The target is Immunity protein 26 from Acinetobacter.

Target sequence: MAINKRIKRKEGDITLIKLSNNSFCYGRVLAAPLFAFYNLNTSQPLLDIDQIIGKNVLFKVWVMKHAITSSRWEIIGNRNLDSNLISFPLFFKQDMFTKEFAIYDSRTSLEISAGYDECKSLERAAVWEPEHIEDRLKDFFEGNANKWVESLKPKL

Starting minibinder sequence: MKFTNEEKSIIVGTFIDLLLVDESDDEEDKIMVEIIKKIYKNNPDFKFASSVDFGFSPLIQEALEE

The predicted pose of the binder on its target:
Amino acid sequence: MAINKRIKRKEGDITLIKLSNNSFCYGRVLAAPLFAFYNLNTSQPLLDIDQIIGKNVLFKVWVMKHAITSSRWEIIGNRNLDSNLISFPLFFKQDMFTKEFAIYDSRTSLEISAGYDECKSLERAAVWEPEHIEDRLKDFFEGNANKWVESLKPKL
Amino acid sequence: MKFTNEEKSIIVGTFIDLLLVDESDDEEDKIMVEIIKKIYKNNPDFKFASSVDFGFSPLIQEALEE
Repeated sequence: MAINKRIKRKEGDITLIKLSNNSFCYGRVLAAPLFAFYNLNTSQPLLDIDQIIGKNVLFKVWVMKHAITSSRWEIIGNRNLDSNLISFPLFFKQDMFTKEFAIYDSRTSLEISAGYDECKSLERAAVWEPEHIEDRLKDFFEGNANKWVESLKPKL
Repeated sequence: MKFTNEEKSIIVGTFIDLLLVDESDDEEDKIMVEIIKKIYKNNPDFKFASSVDFGFSPLIQEALEE
């Protein structure tokens, strides 16, 4: 293994995510620790940044920084973030014991009591490993349910 | 000797902060992840209260399934 120079996490970076030799996906580095992942799956690396960032975002979640700092996801460019990518998404929490829901605002750290219907369209306030993001992207583009997404859904 | 819930919470919370910010190297990150997994795996009643719902992260769920 070559000696790895530590890569710094930088907002606006576009990442190339290799799922297999013939399958690539793309992410965007947002305000730490947030990432966005694009609705784009290609059979060869697409390095045209403007084509990548013109796609819709599939989801935004928190990802451990070693996705970038270990060089697992290659940085292929940088663009300034649009206003819709600067804003912080809402997440939900569900108490392990009481099963009660809250909507969580990561910018302010405020939690507001909520119901199932308010949470079902939100991501859970959980941190993802890059490997599990890769599994999620693969499952999505193959038309399969992802077990981590299913396990993180709000439960009645 | 087991750690108290307070000690486990400090360990997990500190490691989560380091894993989310650029202050540790990748080898240290791997060790911290393994320690967090061990804490949850060996302490099923432990609930870490924080802004991050780390106990439900796929990493912890995967470790608990093993």

All structures and outcomes here are computed predictions, with no experiment to confirm them.

In the computational model, does Leu19Ala/Asp22Ala tighten or loosen the complex with the target?

Result: It loosens the modelled complex greatly, leaving no reliable pose. In the parent sequence (the best design so far), binder Leu19 rests against target Met64 and shares a backbone hydrogen bond with Lys65, which binder Asp22 only grazes. Lost leucine packing is the likelier cause.

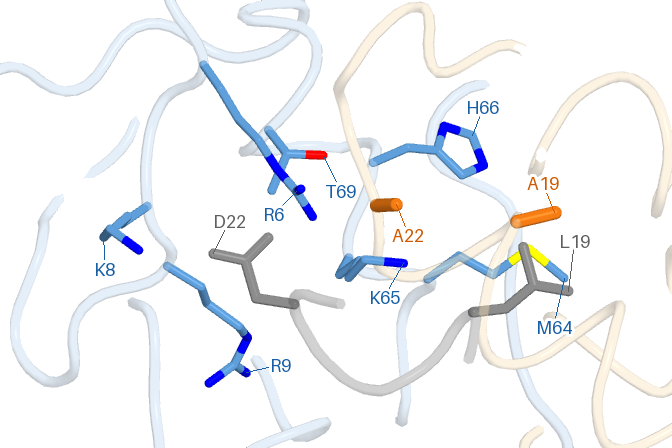
Leu19Ala/Asp22Ala on the parent's pose near target Met64 and Lys65, with old side chains gray, new ones orange and target residues blue. Here and below, any dashes link polar atoms that lie close in one sampled model; the text goes by what most predictions agree on, which may be fewer bonds.

Would Asp25Phe/Val52Lys/Glu62Asn be predicted to bind less well than the parent sequence?

Result: Yes, less well, with no dependable pose. In the parent, Val52 touches target Trp62, Glu62 hydrogen-bonds to target His132, and Asp25 hardly reaches the target. No single mutation can be blamed.

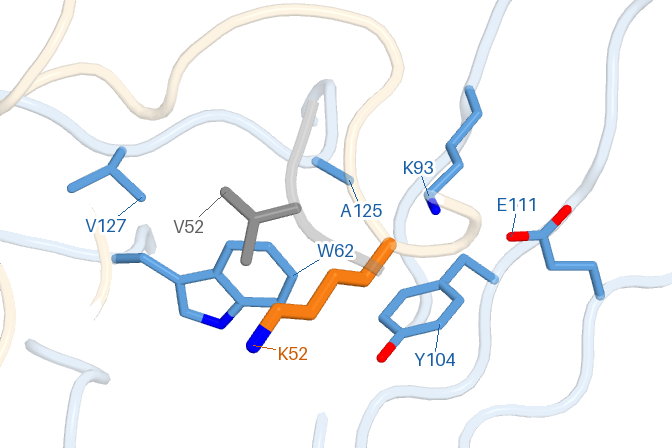
Val52Lys on the parent's pose, near target Trp62, Lys93 and Glu111.

Is Leu18Glu/Gln61Ser a gain or a loss for predicted binding?

Result: Seemingly a large loss, and the binder's placement becomes uncertain. The parent's Leu18 bonds to target Lys65 through its backbone, while its Gln61 meets target Trp148 and Ser151. Serine may be too short, or the new charge unwelcome.

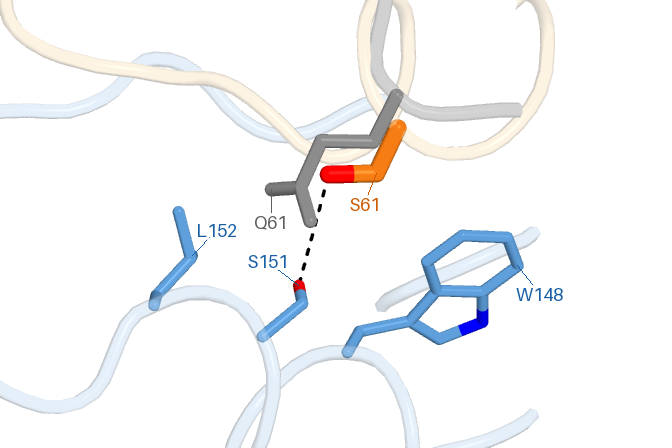
Gln61Ser beside target Trp148, Ser151 and Leu152.

Does Leu19Met tighten or loosen the modelled complex?

Result: It loosens it, and no convincing pose emerges. Methionine is still hydrophobic, so the spot beside target Met64 may prefer a branched side chain to a long, flexible one.

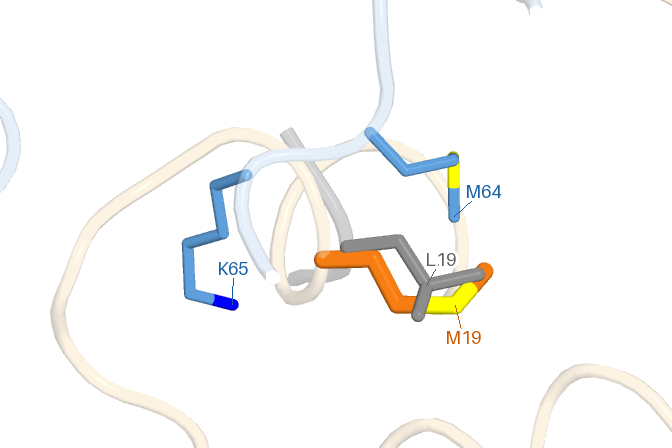
Leu19Met beside target Met64 and Lys65.

Is Leu20Val/Asp22Gly expected to bind less well than the parent sequence?

Result: No, better, and this candidate becomes the parent. Binder Val20 keeps leucine's contacts with target Pro33 and Val127, while the backbones of binder Glu23 and Ser24 gain hydrogen bonds to target Arg6 and Lys65. Glycine may let that loop settle, though its effect is not isolated.

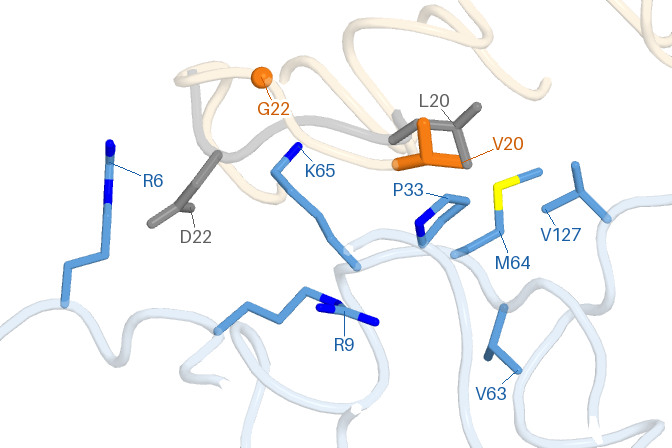
Leu20Val/Asp22Gly near target Arg6, Pro33, Lys65 and Val127.

Would you call Val20Gln/Val33Asn/Asp53Ser a predicted gain or loss?

Result: Apparently a large loss, without a trustworthy pose. Glutamine brings a polar group to a hydrophobic patch, and serine cannot keep binder Asp53's salt bridge to target Arg124. Either could matter, while binder Val33 has little target contact to lose.

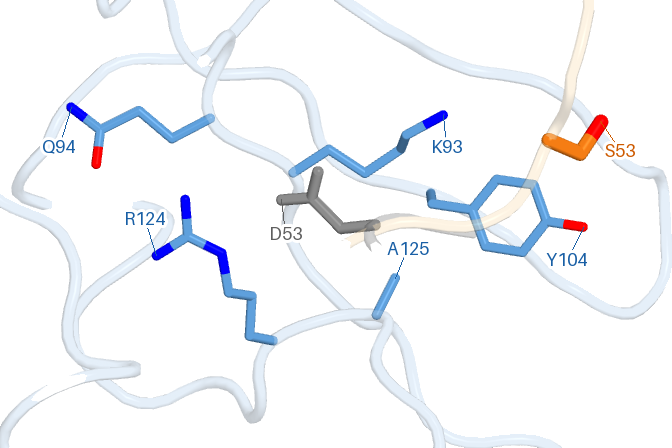
Asp53Ser on the parent's pose, near target Lys93, Gln94 and Arg124.

In the model, does Asp53Ser/Phe54Leu/Phe56Tyr tighten or loosen the complex?

Result: It loosens the complex. Binder Ser53 gives up aspartate's bonds to target Gln94, Arg124 and Ala125, and binder Leu54 keeps target Val127 but loses Met64. Tyrosine preserves the contacts of binder Phe56. The lost polar network is a plausible cause.

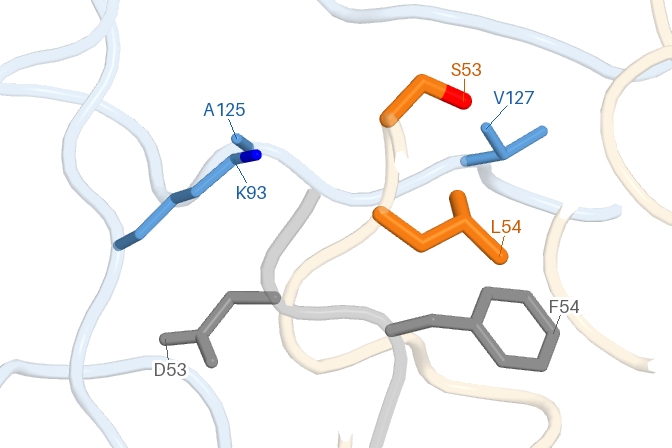
Asp53Ser/Phe54Leu near target Lys93, Ala125 and Val127, with the parent laid onto the new pose.

Would Leu59Phe be predicted to bind less well than the parent sequence?

Result: No, better, and the mutation is kept. The ring still lies against target Glu129 and also reaches Met64, which binder Val33 now touches too. Fuller packing around this methionine seems to outweigh contacts lost by binder Ser51, Asp53 and Phe54.

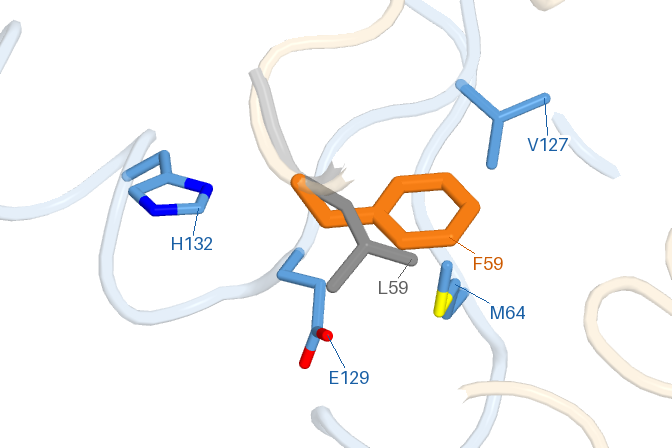
Leu59Phe near target Met64 and Glu129.

For computed binding, is Phe46Leu/Phe59Leu a gain or a loss?

Result: Seemingly a large loss. Binder positions 59 and 33 both let go of target Met64, and binder Ser57 loses its hydrogen bond to target Val127. This supports the value of Phe59, although removing binder Phe46's faint contact with target Met96 and Phe97 may contribute.

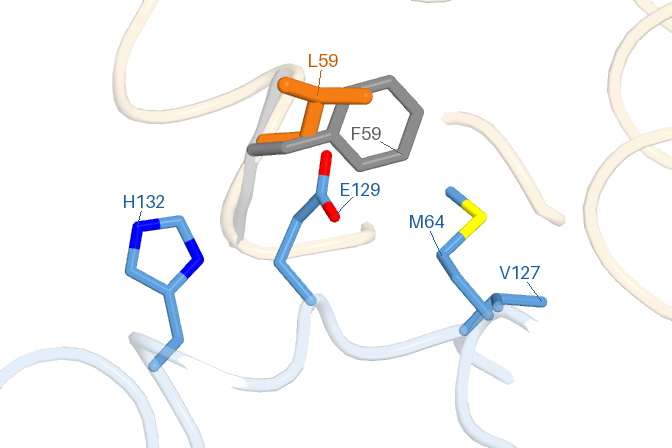
Phe59Leu near target Met64, Val127 and Glu129.

Does Val20Leu/Val33Ile/Phe48Arg tighten or loosen the computed complex?

Result: It tightens it, and all three mutations carry forward. Binder Arg48 lies against target Phe97, whereas the phenylalanine it replaces has no lasting contact. Binder Leu20 and Ile33 keep their predecessors' partners, and binder Lys47 loses its salt bridge to target Asp95. Arginine suits aromatic rings, but cannot be credited alone.

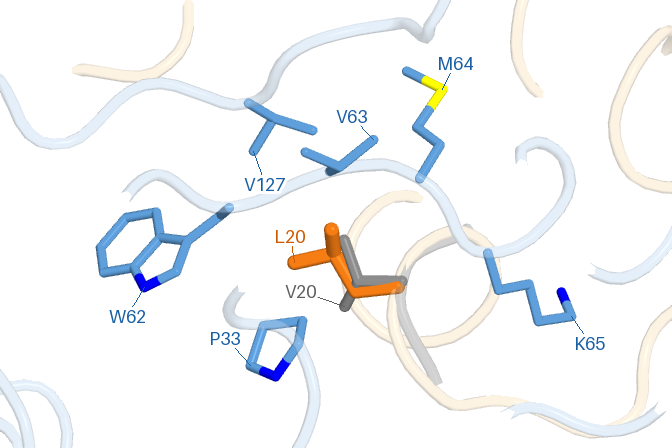
Val20Leu near target Pro33 and Val127.

Is Lys47Gln/Phe54Asn expected to bind less well than the parent sequence?

Result: No, about as well, so the parent stays. Neither residue at binder position 47 holds the target steadily. Binder Asn54 gives up most of the ring's packing with target Trp62 and Val127, suggesting that it is dispensable here.

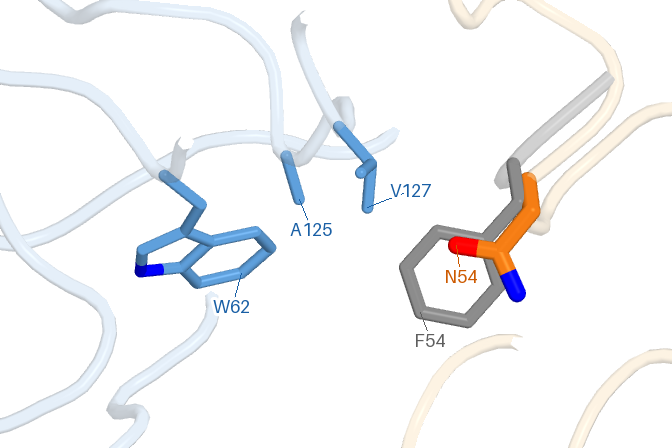
Phe54Asn near target Trp62, Ala125 and Val127.

Is Leu19Val/Asp25Gln/Lys47Thr a gain or a loss for predicted binding?

Result: Seemingly a wash, and the candidate is set aside. Binder Val19 retains the contacts with target Met64 and Lys65, consistent with a preference for branched hydrophobic residues. Binder positions 25 and 47 remain peripheral.

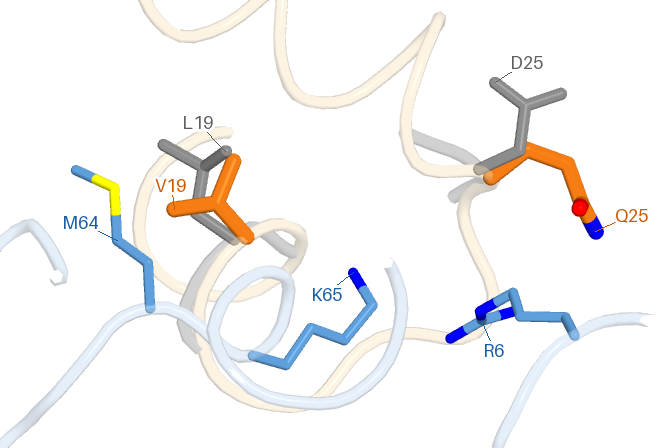
Leu19Val/Asp25Gln near target Arg6, Met64 and Lys65.

In the model, does Lys47Arg/Val52Arg/Phe56Ser tighten or loosen the complex?

Result: It tightens the complex, giving a new parent sequence. Where valine has no stable contact, binder Arg52 forms a salt bridge with target Glu111 and leans on Asp95, despite the target's positive Lys93 nearby. Binder Ser56 keeps target Arg124 but leaves Met96, whose backbone now bonds to binder Ser51. Binder Arg47 has no steady partner, so the two loop mutations probably explain the gain.

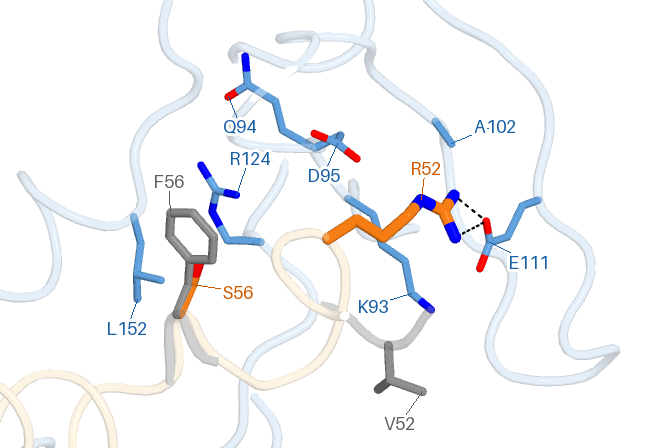
Val52Arg/Phe56Ser near target Lys93, Asp95, Glu111 and Arg124, with the earlier binder laid onto the new pose.

Would Leu20Met/Ser56Tyr/Pro58Trp be predicted to bind less well than the parent sequence?

Result: Yes, far less well. Binder Pro58 nestles among target Trp128, His132, Trp148 and Leu152. Tryptophan keeps only His132 of these and turns toward target Met64 and Glu129, while binder Phe54, Ser57 and Phe59 lose contacts. It may be too bulky, and the added contacts of binder Met20 and Tyr56 do not rescue the candidate.

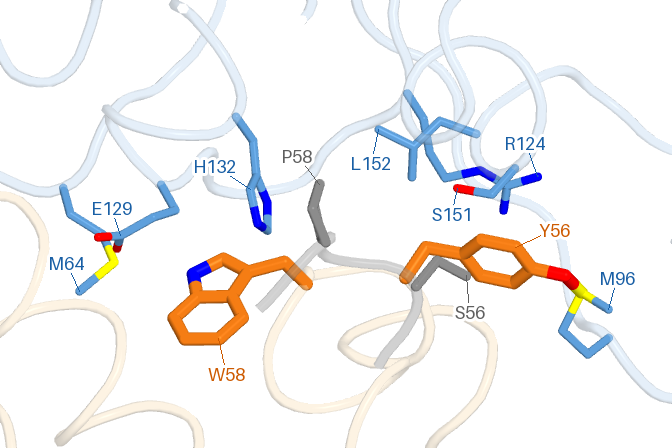
Ser56Tyr/Pro58Trp near target Met64, Arg124, His132 and Leu152.

Would you call Arg52His/Pro58Asn/Glu65Gly a predicted gain or loss?

Result: Apparently a loss. Binder His52 trades the salt bridge with target Glu111 for a hydrogen bond, binder Asn58 loses target Trp128 and His132, and binder Gly65 drops the salt bridge to target Lys147. Each could contribute.

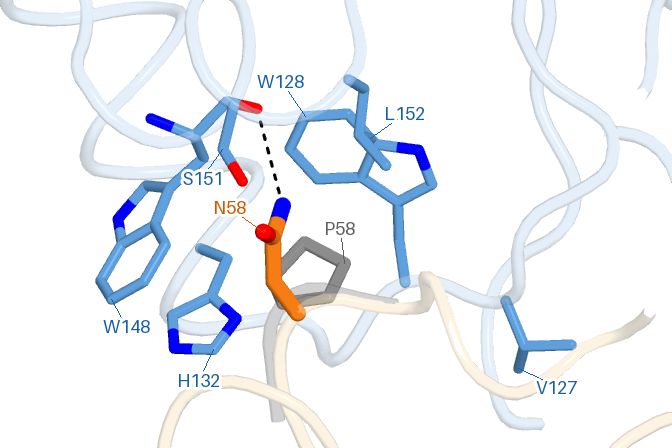
Pro58Asn near target Trp128, His132, Trp148 and Leu152.

Does Leu18Ala tighten or loosen the modelled complex?

Result: Neither; it is essentially unchanged, and the parent stays. Binder position 18 bonds to target Lys65 through its backbone, which alanine also supplies.

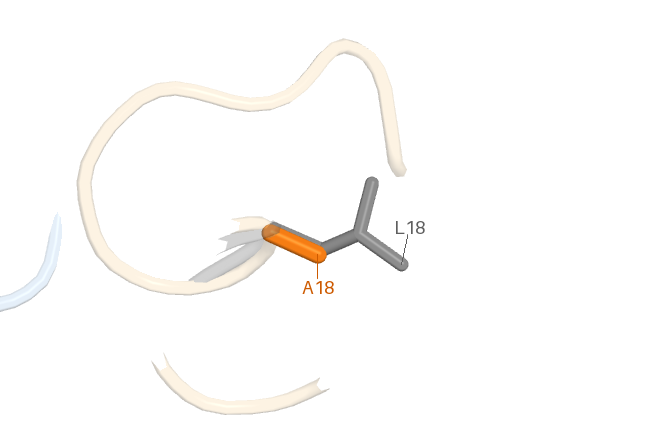
Leu18Ala, with no target residue near enough to draw.

The best design overall carries Asp22Gly/Val33Ile/Lys47Arg/Phe48Arg/Val52Arg/Phe56Ser/Leu59Phe. It is predicted to bind far better than the start, with a confidently modelled interface.

Final sequence: MKFTNEEKSIIVGTFIDLLLVGESDDEEDKIMIEIIKKIYKNNPDFRRASSRDFGSSPFIQEALEE

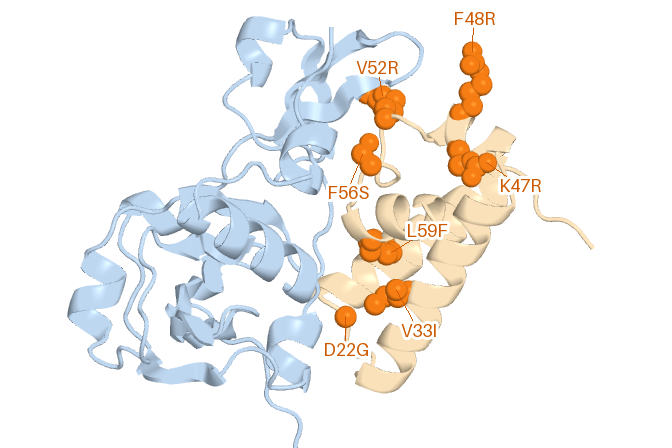
The final complex, with the target pale blue, the binder pale orange and side chains that differ from the start as orange spheres.

What does this target want from a binder?

The predictions favor hydrophobic cover for target Met64: a branched leucine or valine at binder position 19, isoleucine or valine at 33, and phenylalanine at 59, the only gain traced to a single mutation. Leucine or valine at binder position 20 suits target Pro33 and Val127, and a compact proline at 58 fits the target's aromatic cluster around Trp128 and Trp148.

Around this core, the favored design pairs binder Asp29, Arg52, Asp53 and Glu65 with the opposite charges of target Lys65, Glu111, Lys93 and Lys147, respectively. Binder Arg48 meets target Phe97, and binder Glu62 bonds to target His132. Small loop residues at binder positions 22 and 56 accompany predicted gains, while position 47 tolerates several polar residues, 18 accepts alanine and 54 accepts asparagine.

The predictions disfavor methionine at binder position 19 and a return to leucine at 59. Less certainly, since these come alongside other mutations, they also argue against alanine at 19, glutamine at 20, serine at 53 or 61, and tryptophan or asparagine at 58.